The starting design was a nanobody directed against a bacterial four-helix bundle protein.

Target sequence: MLKNYRELKVWQKSYKLCLDIYHATEGFPKEERYGLSQQIRRAAVSVPSNIAEGYGRRTTQQYIHALYLAYGSLCELETQLMLCHDLKYLESIKHKNLHMSLKETERMLKAPIKSLEALEKSRSS

Starting nanobody: QVQLQESGGGLVQAGGSLRLSCAASGSISSFNVVGWYRQAPGKLRELVAAILDGRILEYADSVKGRFTISRDNAKNTVYLQMNSLKAEDTAVYYCNAYGLADDEVHSYWGQGTQVTVSS

Folding the sequences together gives this model.
Amino acid sequence: MLKNYRELKVWQKSYKLCLDIYHATEGFPKEERYGLSQQIRRAAVSVPSNIAEGYGRRTTQQYIHALYLAYGSLCELETQLMLCHDLKYLESIKHKNLHMSLKETERMLKAPIKSLEALEKSRSS
Amino acid sequence: QVQLQESGGGLVQAGGSLRLSCAASGSISSFNVVGWYRQAPGKLRELVAAILDGRILEYADSVKGRFTISRDNAKNTVYLQMNSLKAEDTAVYYCNAYGLADDEVHSYWGQGTQVTVSS
């Protein structure tokens, strides 16, 4: 079964980032409850969710695809964090800390993607 | 800086078993693909098995059912358990890891360990 995905460092990091996003958005304006607050939380949840789903997939290519979906959600999240900062919903210190956590998660997600692609490329020739 | 050190090679009788170890130092982590390759004299290097974290990615058809790749994250070590060894398994076995540095993927190789299967 899928019990081993919780041991993945990238899953653990993305899960923590998701929790941090939920905490950071608690103080957003009430008018954003069903707007930016909801959207950014959805993107944040999608990252560890796609990593976990991909881990359970049968083929390497299916795993790569799921990891790319997680990467796309990270890009969406990064865009939304920039909006939160520019709209003054996040103070500069909180924004910087979340951005650093996001970039670390991005590096940890790029590594398996690029590693898997390099392996697939070495086999197809 | 990443360093890979293979161990566990040697001389073994056909039908026997060996366990190869690949110990990683530096920034190799469980999210990097690690593979075992082998190269017999006069042949091209071939992938034997690959793993990412605890997910087994691939075995060469010639070793399926006989070889098992595994990872011990606590020791940062990847193993290749080789059972029912045949003379055709004689080769230098290399550990390979793909790592990300400066947003570029890099390939790291160990020095190799000789496996010789006698009849």

Residues are numbered sequentially along each chain, not by an antibody scheme. All structures and binding outcomes here are predictions, with no experimental measurements behind them.

The binder lay along the target's C-terminal helix, from K110 to R123, touching it with all three CDRs and framework residues L47 and, at the CDR2 edge, the neighbouring strand. Binder E58 formed a salt bridge with target R123, and CDR2 also reached a second patch around target L8, Y55 and Y63. Each trial modified the parent sequence, meaning the best design up to that point.

## Trial 1: L52->F and D103->R

Binder L52 in CDR2 packed against target Y63, P112 and L116, while D103 in CDR3 grazed target R107 and K110. Predicted affinity worsened sharply, and no reliable pose emerged. Phenylalanine may have crowded the site, or arginine may have been repelled by its basic neighbours.

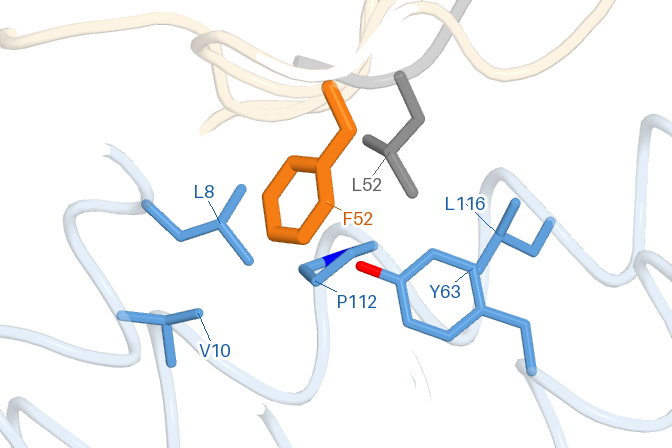
L52->F near target Y63, P112 and L116, with the old side chain gray, the new one orange and target residues blue. Each close-up shows one of several predicted models, with close polar atoms joined by dashes; the description keeps to bonds found in a majority of the models.

## Trial 2: S30->L and D53->K

S30 in CDR1 brushed target K9, and D53 in CDR2 rested on target L8. The modelled hold was looser, and the binder could not be placed confidently, leaving no contacts to explain the loss.

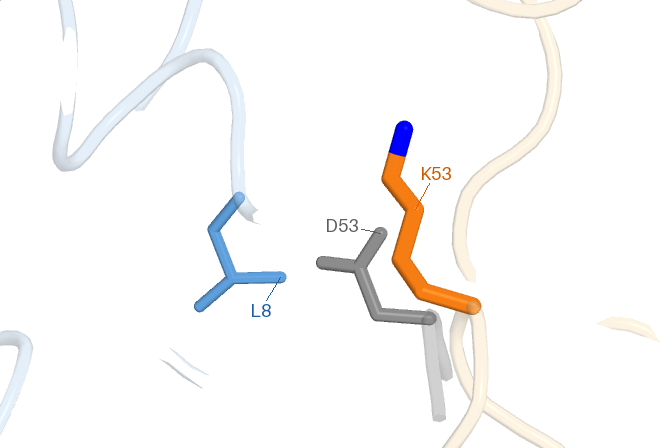
D53->K beside target L8.

## Trial 3: F31->R and R55->Y

F31 in CDR1 touched target M108. R55 in CDR2 packed against target Y55 and Y63 and hydrogen-bonded to the backbone of target Y55, R57, R58 and T59. With both mutations present, the hold was expected to stay about level, so the parent remained. R31 still touched M108, and the new tyrosine kept both ring contacts and the R57 bond, which perhaps sufficed.

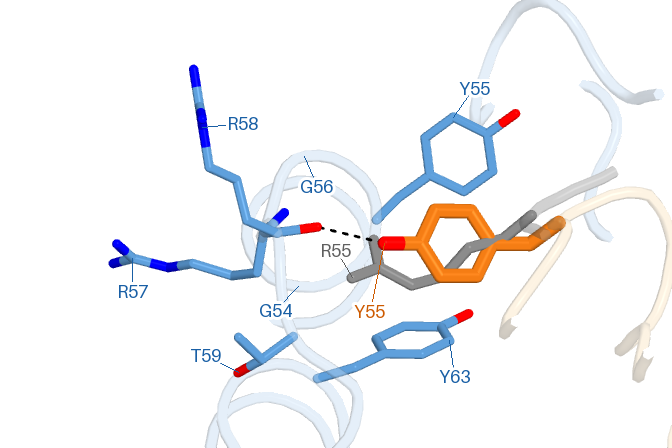
R55->Y near target Y55, R57 and Y63.

## Trial 4: D53->R and D103->A

D53 lay against target L8, and D103 only skirted target R107 and K110. The variant's computed affinity sank far below the parent's, with no dependable pose. Removing two acids and adding a base may have suited this lysine- and arginine-rich surface poorly.

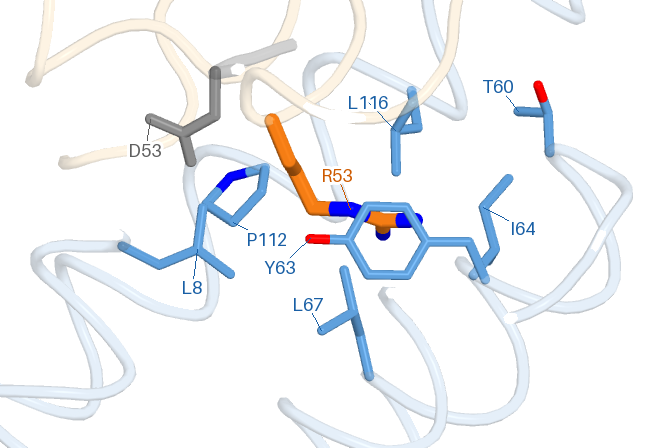
D53->R near target L8, Y63 and P112, with the variant laid onto the parent's pose.

## Trial 5: G54->N and L100->Y

G54 in CDR2 hardly reached target Y55, and L100 in CDR3 packed against target K110 and A111. The pair was predicted to help binding greatly and was carried forward. N54 packed on target Y55 and hydrogen-bonded to it, to E7 and to the N4 backbone, while Y100 added contact with K114. These gains apparently outweighed R55's lost bonds to target R58 and T59, though neither mutation was tested alone.

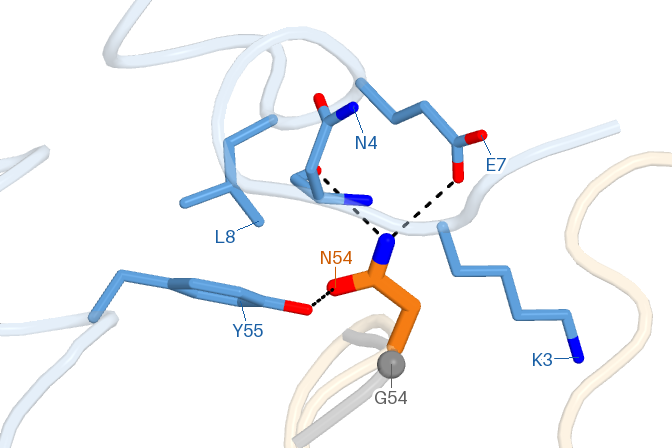
G54->N among target N4, E7 and Y55.

## Trial 6: N32->Q and Y98->K

N32 in CDR1 grazed target S115. Y98 in CDR3 packed on target S115, A118 and L119, bonding to S122 and, through its backbone, to S115. The modelled interface weakened. Q32 bonded to S115 and touched A111 and P112, but K98 lost its S115 contacts, and binder F31 left target V10, M108 and P112. Those losses may have dominated.

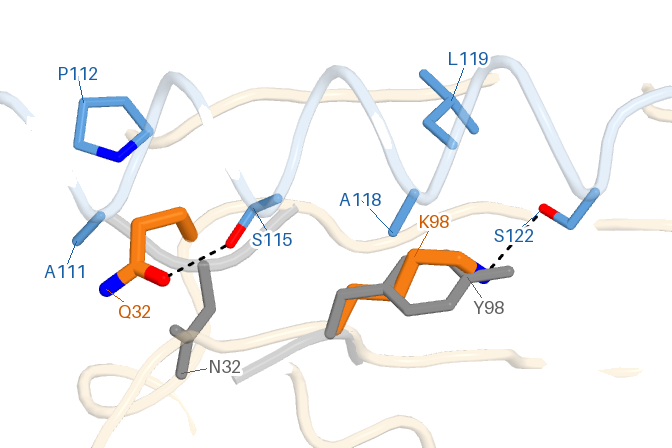
Y98->K and N32->Q near target P112, S115, L119 and S122.

## Trial 7: V33->D and Y100->S

V33 in CDR1 packed on target S115, L116 and L119, with a backbone bond to S115, and Y100 covered target K110, A111 and K114. Predicted affinity fell steeply, and no credible pose remained. A charge against two leucines was probably costly, as was losing the ring's broad surface.

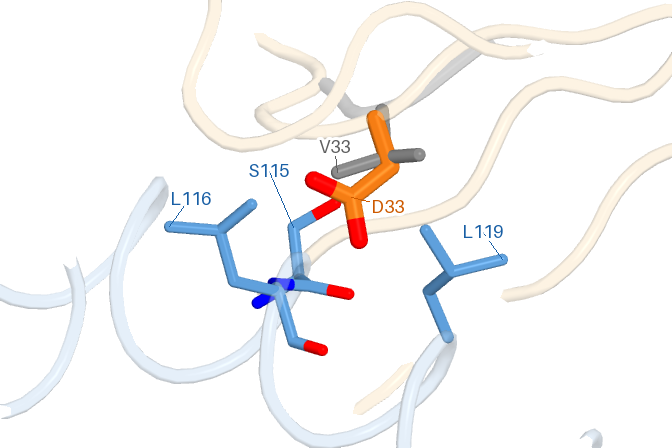
V33->D near target S115, L116 and L119, with the variant laid onto the parent's pose.

## Trial 8: D53->Y and R55->I

D53 touched target L8, while R55 lay against target Y55 and Y63 and bonded to the Y55 and R57 backbone. The computed hold was far looser, and the placement was uncertain. Isoleucine's side chain cannot donate hydrogen bonds, and tyrosine may have been too bulky at position 53.

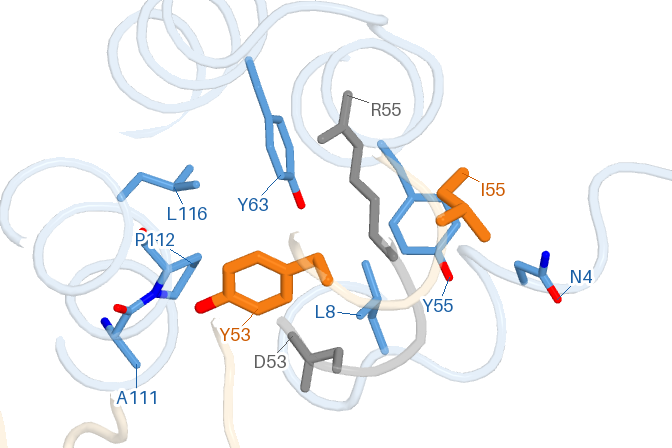
R55->I and D53->Y near target L8, Y55 and Y63.

## Trial 9: Y100->F and V105->F

Y100 packed against target K110, A111 and K114, and V105, also in CDR3, against K114. With these mutations, the hold was expected to loosen greatly. F105 added target S115 and A118, but F100 lost K110, and binder Y98 lost its S115 bond and L119 contact. The larger residue at 105 may have displaced the loop, or the missing hydroxyl may have mattered.

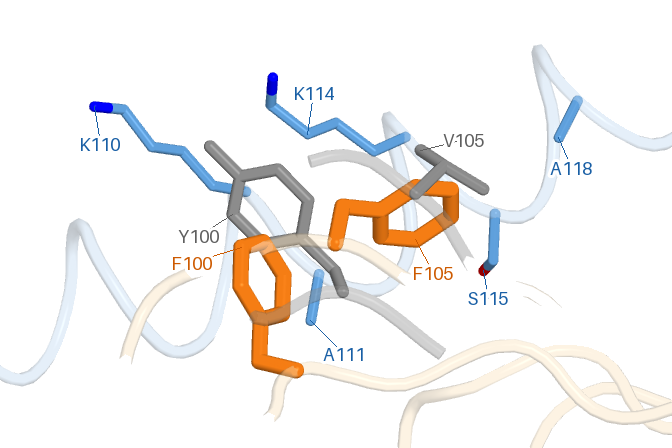
Y100->F and V105->F along target K110, K114 and A118.

## Trial 10: F31->L and L57->F

F31 contacted target V10, M108, A111 and P112, and L57 in CDR2 touched target L116. Predicted affinity dropped far below the parent's, without a trustworthy pose. Since position 31 had tolerated arginine in trial 3, crowding by F57 was a plausible but unproven cause.

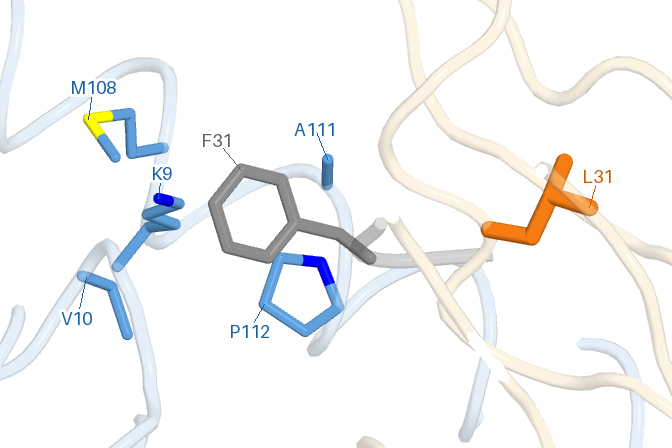
F31->L near target V10, M108 and P112, with the variant laid onto the parent's pose.

## Trial 11: N32->G and R55->K

N32 made slight contact with target S115, and R55 engaged the rings of target Y55 and Y63 and the Y55 and R57 backbone. The pair helped predicted binding and entered the parent sequence. K55 preserved arginine's contacts, G32 only skimmed the helix, and binder F31 and Y98 lost some interactions. The contacts did not explain the gain.

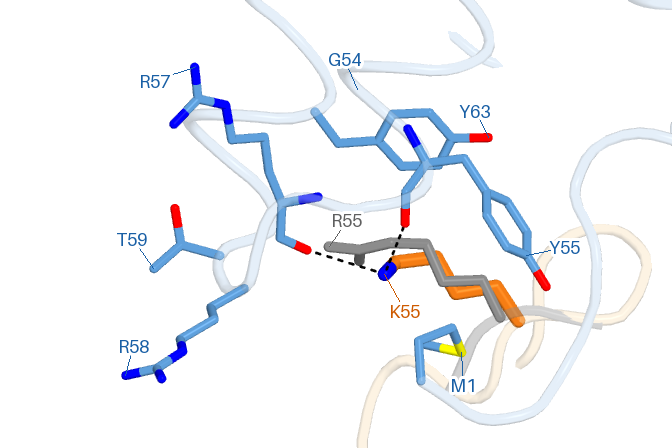
R55->K near target Y55, R57 and Y63.

## Trial 12: N54->D and K55->R

N54 touched target K3 and Y55 and bonded to N4, E7 and Y55, while K55 held the Y55, R57 and Y63 patch. The modelled interface was about as strong as before, and the parent was kept. D54 retained only the Y55 bond but touched target L2, R55 kept both backbone bonds, and binder S30 gained one to target R107. The changes may have offset each other.

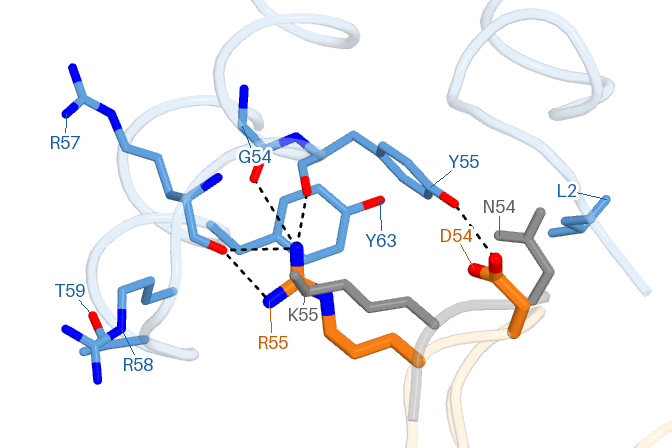
K55->R and N54->D near target L2, Y55, R57 and Y63.

## Trial 13: G32->D and Y98->R

G32 skimmed target A111, P112 and S115, and Y98 packed on target S115 and A118. Predicted affinity worsened. R98 packed on A118 and L119 and bonded to S122, while D32 scarcely reached S115. Binder V33 lost its S115 bond, and binder E58 approached target E120, a possibly unfavourable pairing of like charges.

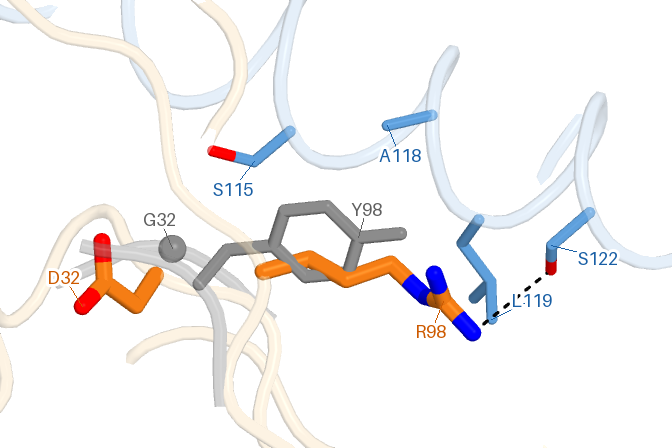
Y98->R and G32->D near target S115, L119 and S122, with the parent laid onto the new pose.

## Trial 14: D53->F and Y100->W

D53 rested on target L8, and Y100 now lay against target R107 and K110. The computed hold was much looser. F53 added contact with target P112, but W100 made only glancing contact with R107 and K110, suggesting that the larger ring fitted poorly. Either mutation could have been responsible.

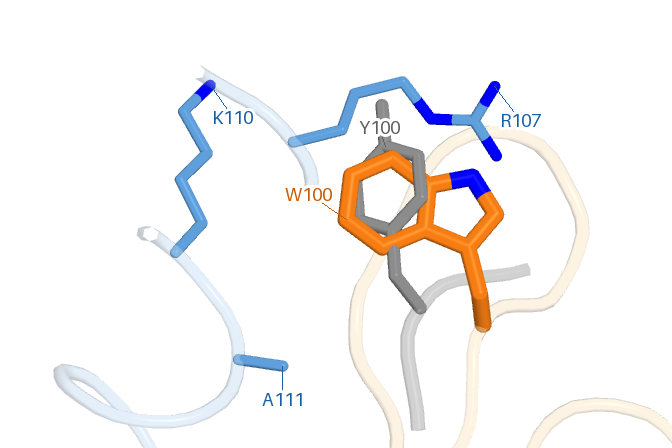
Y100->W near target R107, K110 and A111.

## Trial 15: L52->I and K55->P

L52 sat against target Y63, P112 and L116, and K55 touched target Y55 and Y63 while bonding to the Y55 and R57 backbone. With both replaced, the hold was expected to weaken drastically, and no convincing pose was found. Proline cannot donate those bonds, and it or the β-branched isoleucine may have distorted CDR2.

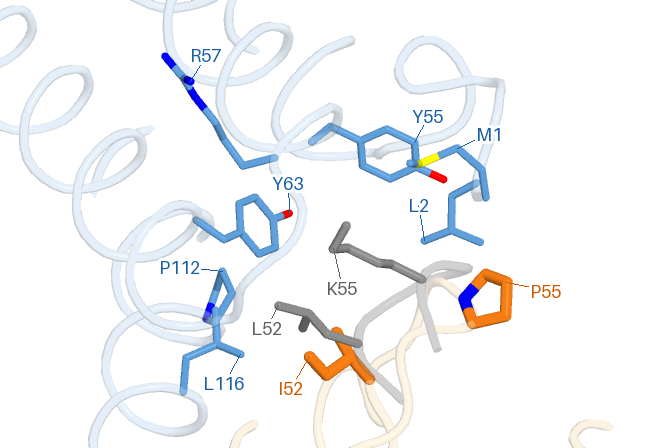
K55->P and L52->I near target Y55, Y63, P112 and L116.

## Trial 16: Y98->R and G99->V

Y98 packed on target S115 and A118, and its CDR3 neighbour G99 grazed target A111. Predicted affinity rose above the parent's, and both mutations were kept. R98 packed on A118 and L119 and bonded to S122 and, through its backbone, to S115. V99 hardly touched the target but may have steadied the loop. Because Y98->R had accompanied a loss in trial 13, its value appeared to depend on the partner mutation.

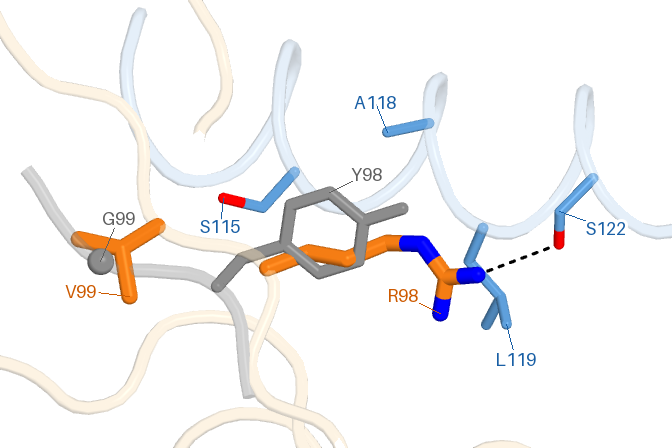
Y98->R and G99->V near target S115, A118, L119 and S122, with the parent laid onto the new pose.

## Final design and target preferences

The best design came from trial 16 and carried N32->G, G54->N, R55->K, Y98->R, G99->V and L100->Y. It was predicted to bind far better than the start, with a confidently modelled interface.

Final sequence: QVQLQESGGGLVQAGGSLRLSCAASGSISSFGVVGWYRQAPGKLRELVAAILDNKILEYADSVKGRFTISRDNAKNTVYLQMNSLKAEDTAVYYCNARVYADDEVHSYWGQGTQVTVSS

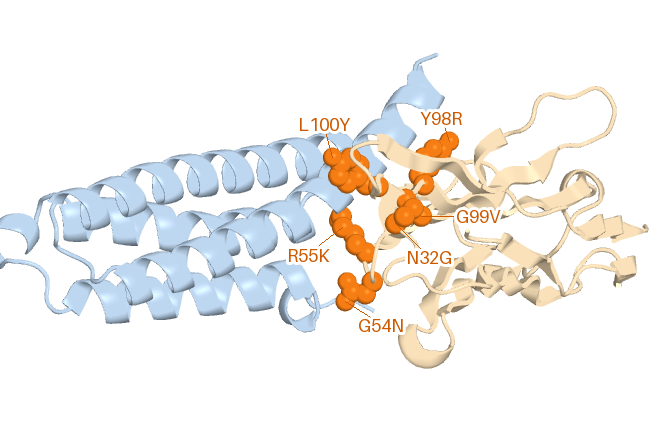
The final complex, with the target pale blue, the binder pale orange and side chains differing from the start as orange spheres.

Along the target's C-terminal helix, the predictions favoured modest aliphatic side chains at binder V33, L52, L57 and V105, which together covered target P112, K114, L116, A118 and L119. They also favoured tyrosine at 100 against target K110 and K114, and arginine at 98, paired with V99, reaching target S122. Binder E58 retained its salt bridge with target R123. At the second patch, they favoured a small polar residue at 54 beside target Y55, a long hydrogen-bond donor at 55 reaching the target backbone, and aspartate at 53 against target L8.

Because mutations came in pairs, the warnings are tentative. Predicted binding fell in variants with phenylalanine at 52, 57 or 105, isoleucine at 52, aspartate at 33, basic or aromatic residues at 53, or isoleucine or proline at 55. It also fell with glutamine or aspartate at 32, and whenever Y100 or D103 was replaced.